# Mutating a minibinder against a COQ10 START domain protein

The target is Coenzyme Q-binding protein COQ10 START domain-containing protein.

Target sequence: MEDVSSSLVETVDVEAPVEVTWALWSDVTRWPQFLSHVQKVAVIDDRTFSWWLALPGADKVFTAELTELVPQERIAWRTMGGVEHAGVVTFHHTGAATSRVALQIEYHPQGFVEHLGALTNLDSALANYDLGEFQRMAEEAVGTD

Starting binder: SERRLVRRAERLYRRFRRAVRRGDVDEARRALTRAIETFQELKERGVLESNPDAIRIAEAFFREGINTPPLLPLLYALYILFQ

Folding the sequences together gives this model.
Amino acid sequence: MEDVSSSLVETVDVEAPVEVTWALWSDVTRWPQFLSHVQKVAVIDDRTFSWWLALPGADKVFTAELTELVPQERIAWRTMGGVEHAGVVTFHHTGAATSRVALQIEYHPQGFVEHLGALTNLDSALANYDLGEFQRMAEEAVGTD
Amino acid sequence: SERRLVRRAERLYRRFRRAVRRGDVDEARRALTRAIETFQELKERGVLESNPDAIRIAEAFFREGINTPPLLPLLYALYILFQ
Repeated sequence: MEDVSSSLVETVDVEAPVEVTWALWSDVTRWPQFLSHVQKVAVIDDRTFSWWLALPGADKVFTAELTELVPQERIAWRTMGGVEHAGVVTFHHTGAATSRVALQIEYHPQGFVEHLGALTNLDSALANYDLGEFQRMAEEAVGTD
Repeated sequence: SERRLVRRAERLYRRFRRAVRRGDVDEARRALTRAIETFQELKERGVLESNPDAIRIAEAFFREGINTPPLLPLLYALYILFQ
């Protein structure tokens, strides 16, 4: 039962073991360092956090819940109220010093945005951009001698 | 007024398009930032989602900017504003 808005998955191969890529994603306070739309994060409890959208001239804050947290395999979250979306990151061991990270965003457009055909490509483009930044950060973490 | 804000958004789009086409990302970012502020004002007045010209102009920003990666965070912010 997957036929609801689960449209775009972006992947990146990372020259870092799955322990490293998992550690970076599983700490939500690190998300502003590689998720370009996240300005800052405040932890509320062990599964709930607030995050601020990087929006010029206005603060926009969302509350999110980690819905899955399976070590070195899977992280999932969803927003609570406001703009509804959900994200899933999966981690795949590909070698002793390499891993593959896949990011999938489910987005349920509301209002006039249902009429903008380009918006499904925005989620994919942003995910691809952010995964590129993540790849660089993870590889730097291992490459620091 | 609503009309004045929509005309401003259109001028900002032309500025944005020129910047993108010449590879001037900083200028494109500045124009898009001002456009987001203009759309925010339309939203605060309750007329953003009902004005077909504002919608058309916002869509133009997306189409022009989507292939310029440094603009993606601002395009996402614009998208969220129309939610």

Every structure and outcome here is a computed prediction, not a measurement.

## Proline 73 to histidine, isoleucine 80 to valine

In binder helix 4, Pro73 touches target Ser36, and Ile80 meets target Leu53 and Val83. Do these mutations raise predicted binding?

They do, and this variant becomes the incumbent, the design to build on. Both positions keep their partners, while binder Ile36 and Phe62 lose contacts, so packing does not explain the gain. Removing proline may ease the helix, but neither mutation is tested alone.

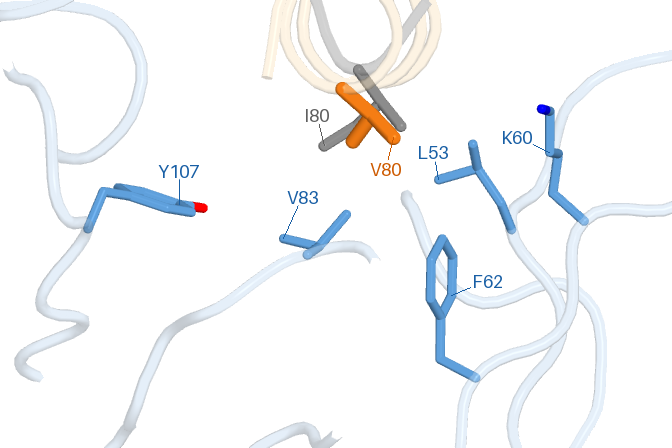
Isoleucine 80 to valine, with the old side chain gray, the new one orange, and target residues, including Leu53 and Val83, blue. Only one of the repeated predictions is pictured each time, with dashes for its possible hydrogen bonds; the discussion ignores those that don't recur across predictions.

## Glutamate 59 to arginine

Glu59, in binder helix 3, lies against target His115 and Leu116. True or false: reversing its charge weakens predicted binding?

False; it barely shifts, and the incumbent stays. Arginine keeps only Leu116, while binder Phe62 regains target Leu122. Charge seems to matter little here.

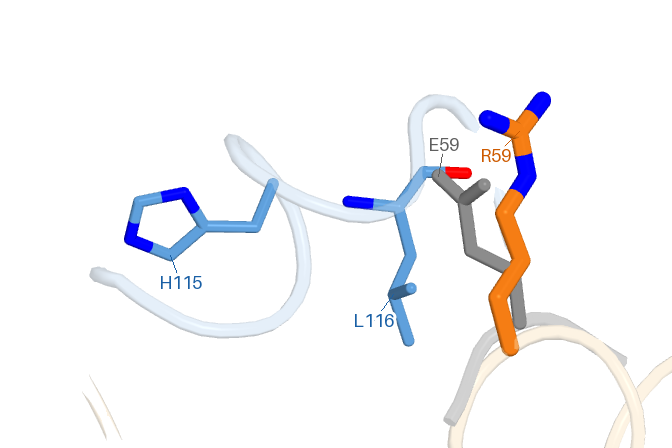
Glutamate 59 to arginine, beside target His115 and Leu116.

## Phenylalanine 62 to valine, tyrosine 79 to valine, phenylalanine 82 to tryptophan

Binder Phe62, in helix 3, touches target Leu116 and Leu119. In helix 4, Tyr79 meets target Tyr107, Val113 and Leu122, and Phe82 meets target Phe112. Would you expect this variant to stick better?

Yes, predicted binding improves, and all three mutations carry forward. Val62 now touches target Leu122, Val79 meets target Leu116 and Leu122, and Trp82 keeps Phe112. Binder Leu75 also reaches Leu122, although Val80 loses target Val83. Smaller side chains may let the helices settle around Leu122, but credit belongs to the set.

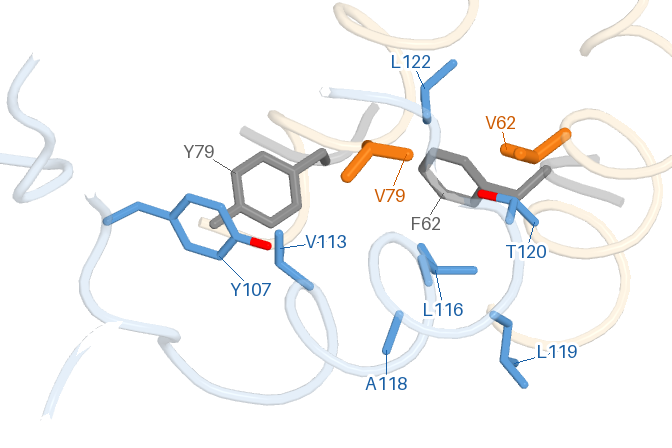
Tyrosine 79 to valine and phenylalanine 62 to valine, near target Leu116, Leu119 and Leu122.

## Glutamine 83 to tryptophan

The binder's last residue, Gln83, rests on target Val83. What does tryptophan do to the modelled strength of the complex?

It weakens it, so glutamine stays. The ring reaches target Phe62 and Tyr107 as well as Val83, which leaves the loss unexplained. Perhaps accommodating its bulk costs more than the packing returns.

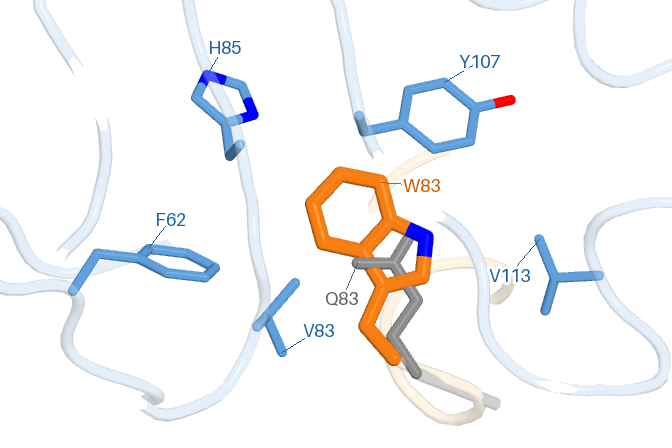
Glutamine 83 to tryptophan, among target Phe62, Val83 and Tyr107.

## Isoleucine 66 to phenylalanine

Ile66, in binder helix 3, contacts target Asn121 and Leu122. Could phenylalanine weaken the predicted interaction?

Yes, it does, and the incumbent stands. The ring adds target Thr120 and Ala125, but binder Val62 loses Leu122. The larger residue may disturb its neighbour's fit.

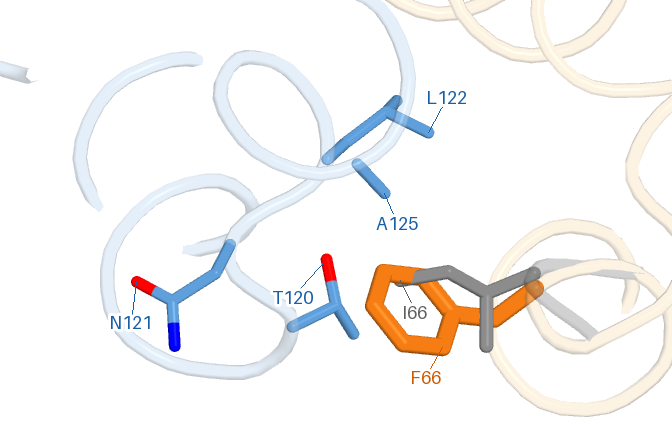
Isoleucine 66 to phenylalanine, with target Thr120, Asn121, Leu122 and Ala125.

## Proline 69 to phenylalanine

Pro69, early in binder helix 4, sits against target Tyr129. Your verdict on phenylalanine?

Strongly detrimental in the prediction, so proline stays. The variant cannot be placed reliably, leaving no contacts to interpret. Proline's compact, rigid ring may both shape the start of the helix and suit the tyrosine.

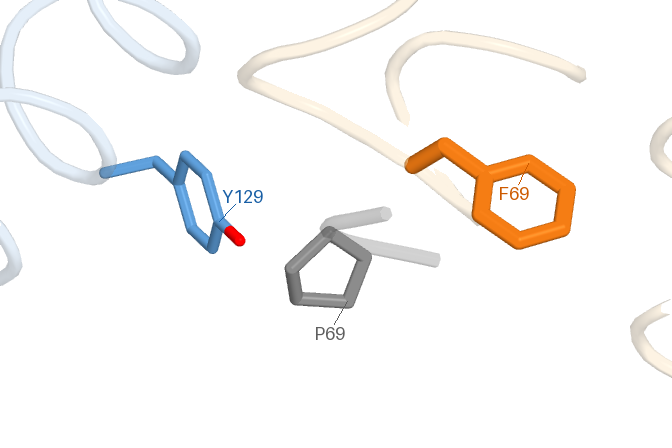
Proline 69 to phenylalanine, overlaid on the incumbent's pose beside target Tyr129.

## Isoleucine 55 to valine

Ile55, in binder helix 3, touches target Phe112. Does trimming it raise predicted binding?

It doesn't; the result is flat, and isoleucine stays. Valine still reaches Phe112, though binder Val62 loses target Leu122. Either branched hydrophobic residue seems adequate.

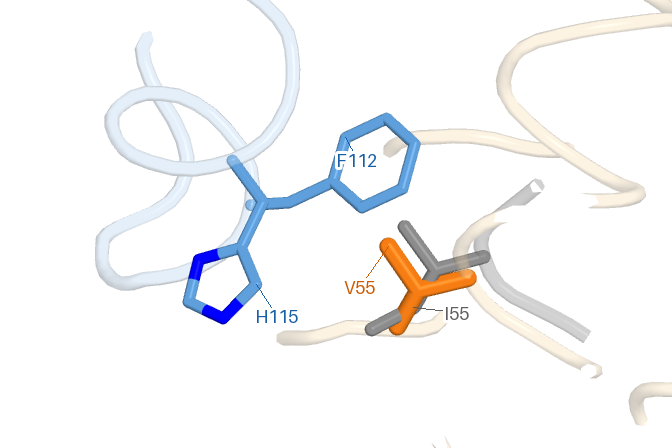
Isoleucine 55 to valine, near target Phe112 and His115.

## Valine 79 to arginine

Binder Val79 lies against target Leu116 and Leu122. True or false: putting a charge here lowers predicted affinity?

False; it hardly moves, and the incumbent remains. Arginine instead touches target Leu119 and forms a salt bridge with target Asp123, perhaps offsetting the packing it gives up.

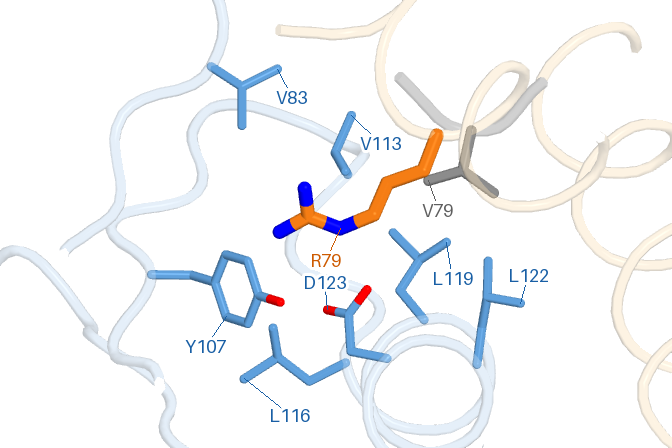
Valine 79 to arginine, with target Leu116, Leu119, Leu122 and Asp123.

## Glutamate 59 to glutamine, tyrosine 76 to arginine

Binder Glu59 touches target Leu116, while Tyr76, in helix 4, nestles against target His37, Leu53 and Leu126. In your view, does the modelled binder now hold on better?

No, predicted binding worsens, and both mutations are dropped. Gln59 keeps Leu116. Arg76 keeps Leu126 and forms a salt bridge with target Asp123, but loses His37 and Leu53. The charge pair probably cannot replace the aromatic packing, though the mutations are not separated.

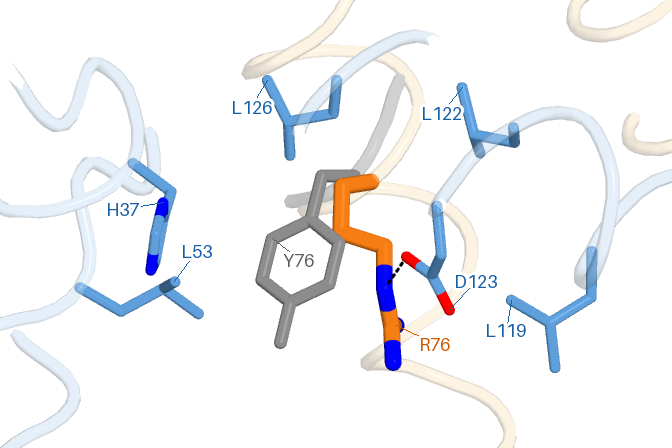
Tyrosine 76 to arginine, among target His37, Leu53, Asp123 and Leu126.

## Leucine 75 to arginine, alanine 77 to leucine, valine 79 to isoleucine

Along binder helix 4, Leu75 touches target Leu122, Ala77 target Leu53 and Leu55, and Val79 target Leu116 and Leu122. What happens to the complex's predicted strength?

It falls sharply, and the incumbent stays. No trustworthy arrangement emerges. A charge against Leu122 or crowding at binder position 77 could be responsible, but neither is isolated.

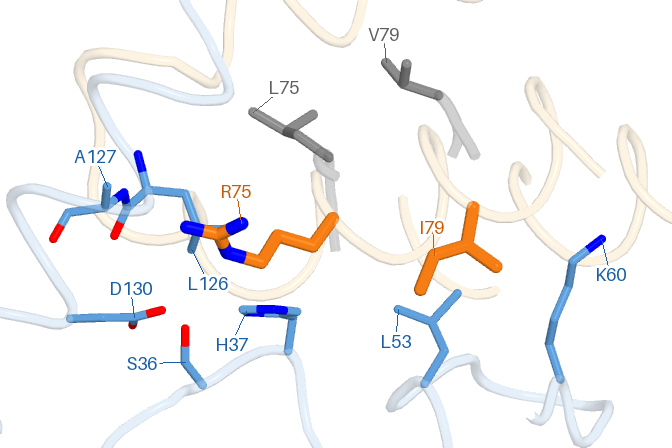
Valine 79 to isoleucine and leucine 75 to arginine, overlaid on the incumbent's pose, with target His37, Leu53 and Leu126.

## Threonine 33 to lysine, valine 62 to tyrosine

Thr33, in binder helix 2, meets target Pro56, and Val62 meets target Leu122. Could these larger residues weaken the modelled interaction?

Yes, greatly, and neither is kept. The binder's placement becomes uncertain, so contacts offer no explanation. Position 62 accommodates phenylalanine in the starting design, which makes tyrosine's hydroxyl or the lysine as suspect as ring size.

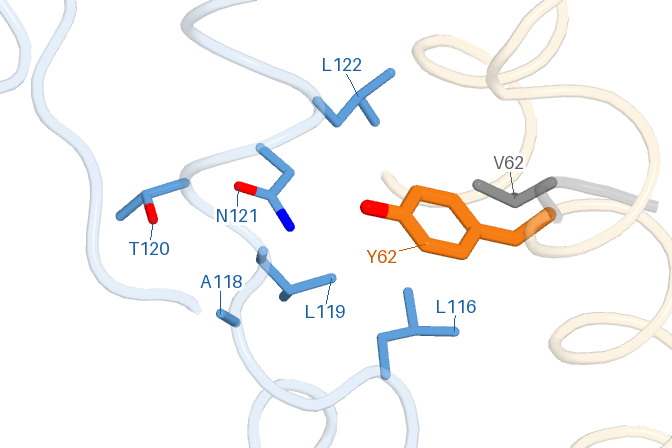
Valine 62 to tyrosine, near target Leu116, Leu119 and Leu122.

## Glutamate 59 to isoleucine, proline 69 to aspartate, valine 79 to tryptophan

Binder Glu59 contacts target Leu116, Pro69 target Tyr129, and Val79 target Leu116 and Leu122. What is the verdict on this trio?

It is predicted to be very harmful and is discarded. Ile59 shifts to target His115, Asp69 keeps Tyr129, and Trp79 meets target Leu119 and Leu122. Both variants lacking Pro69 fare badly, which points toward the proline without clearing the other mutations.

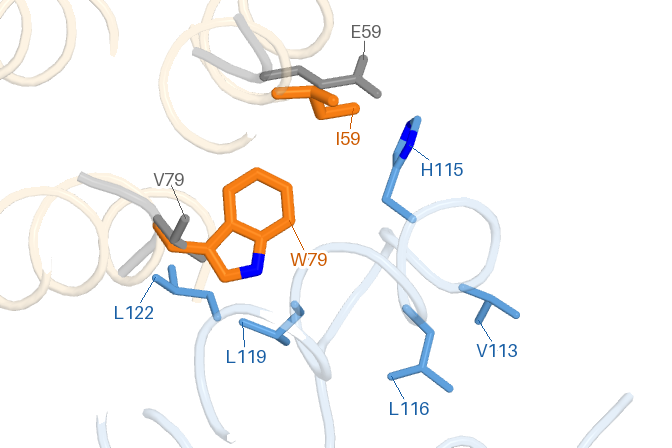
Valine 79 to tryptophan and glutamate 59 to isoleucine, with target His115, Leu116, Leu119 and Leu122.

## Valine 62 to isoleucine

Binder Val62 rests on target Leu122. Can you say whether one more carbon raises predicted binding?

It doesn't; the prediction is level, and valine stays. Isoleucine only grazes target Leu116 and Ala118, suggesting that this position's contact with Leu122 is dispensable.

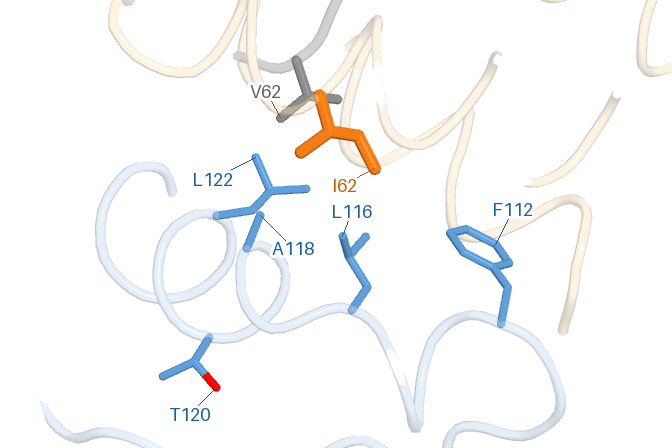
Valine 62 to isoleucine, near target Leu116, Ala118 and Leu122.

## Glutamate 37 to leucine, histidine 73 to valine, tyrosine 76 to glutamate

Glu37, in binder helix 2, brushes target Pro56 and Gly57. Binder His73 touches target Ser36, and Tyr76 target His37, Leu53 and Leu126. True or false: this variant is predicted to bind more weakly?

True, so the incumbent holds. Leu37 settles on Pro56 and Val73 adds target His37, but Glu76 loses the ring's contacts and sits near target Asp123. Binder Ala77 also loses target Leu55. Lost packing and repulsion between like charges are plausible causes.

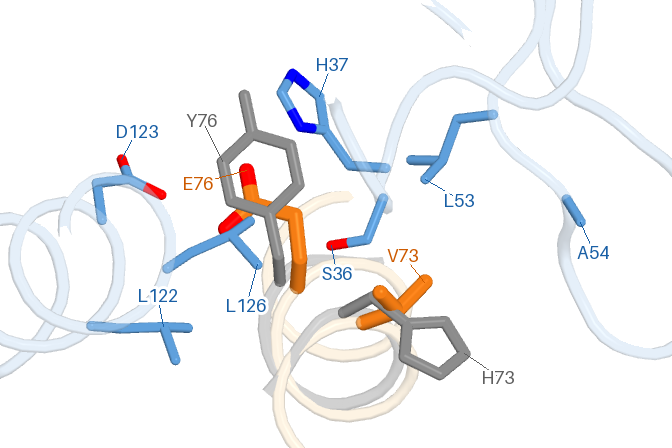
Tyrosine 76 to glutamate and histidine 73 to valine, with target Ser36, His37, Leu53 and Asp123.

## Glutamate 59 to methionine

Binder Glu59 leans on target Leu116. Do you expect methionine to stick better?

Yes, predicted binding improves, and this variant becomes the incumbent. Met59 lies against target Phe112, His115 and Leu119. Binder Ile55 gains target Gly111, while binder Arg63 and Tyr76 form hydrogen bonds to target His115 and His85, respectively. A flexible, nonpolar chain probably suits this largely hydrophobic patch better than either charge.

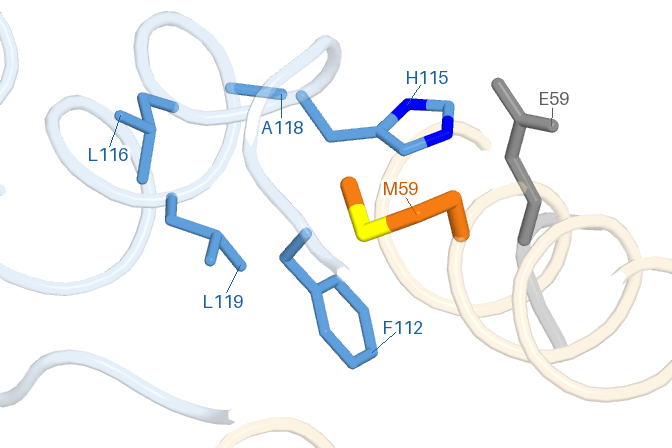
Glutamate 59 to methionine, among target Phe112, His115, Leu116 and Leu119.

## Arginine 63 to tyrosine, histidine 73 to phenylalanine, glutamine 83 to phenylalanine

Arg63, in binder helix 3, hydrogen-bonds to target His115. Binder His73 touches target Ser36 and His37, and Gln83 target Val83 and Tyr107. What do these rings do to predicted affinity?

They lower it greatly, and none is kept. Tyr63 retains the hydrogen bond, Phe73 keeps only Ser36, and Phe83 adds target Pro109 and a backbone hydrogen bond with Val83. Meanwhile binder Pro69, Ala77 and Val79 lose target Tyr129, Leu53 and Pro109, respectively. The local gains may come at the cost of unseating helix 4.

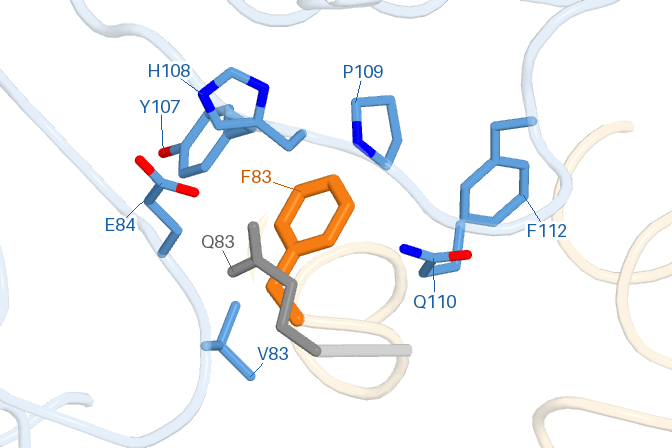
Glutamine 83 to phenylalanine, beside target Val83, Tyr107 and Pro109.

## Methionine 59 to arginine, alanine 77 to tyrosine

Binder Met59 contacts target Phe112, His115 and Leu119, and Ala77 touches target Leu53. Could this pair weaken the predicted interaction?

Yes, severely, and the incumbent remains. Arg59 touches only target Leu116. Tyr77 spreads over target His37, Leu53, Ala54 and Leu55, hydrogen-bonding to Ala54's backbone, but binder Ile55, Val62 and Arg63 all lose contacts. Losing methionine probably hurts, and bulk at position 77 may add to the damage.

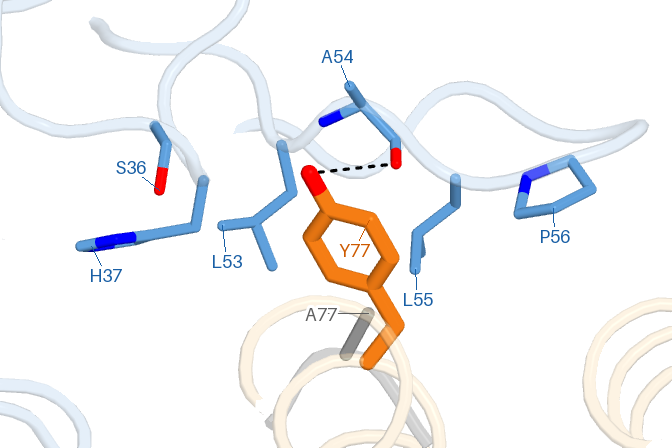
Alanine 77 to tyrosine, with target His37, Leu53, Ala54 and Leu55.

## What does this target want from a binder?

The best design combines proline 73 to histidine, isoleucine 80 to valine, phenylalanine 62 to valine, tyrosine 79 to valine, phenylalanine 82 to tryptophan and glutamate 59 to methionine. It is predicted to bind far better than the start, with a confidently modelled interface.

Final binder: SERRLVRRAERLYRRFRRAVRRGDVDEARRALTRAIETFQELKERGVLESNPDAIRIAMAFVREGINTPPLLHLLYALVVLWQ

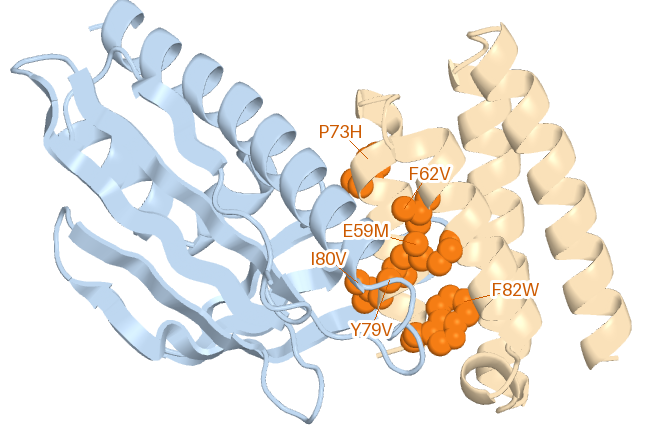
The final complex, with the target pale blue, the binder pale orange and the mutated side chains as orange spheres.

The predictions favor a mostly hydrophobic face on binder helices 3 and 4. They prefer flexible Met59 against target Phe112, His115 and Leu119, the only gain traced to a single mutation, and compact Pro69 against target Tyr129. Combined mutations suggest keeping binder position 76 aromatic, 77 small and 75 nonpolar. His73 with Val80, and Val62 with Val79 and Trp82, are favored as groups. There is latitude for valine at 55, isoleucine at 62 or arginine at 79.

The predictions argue against replacing Pro69, against large rings at binder positions 66 and 83 and, less certainly, against charge at 76 or bulk at 77. Added contacts at one residue are no guarantee of better predicted binding, so check what the rest of the interface gives up.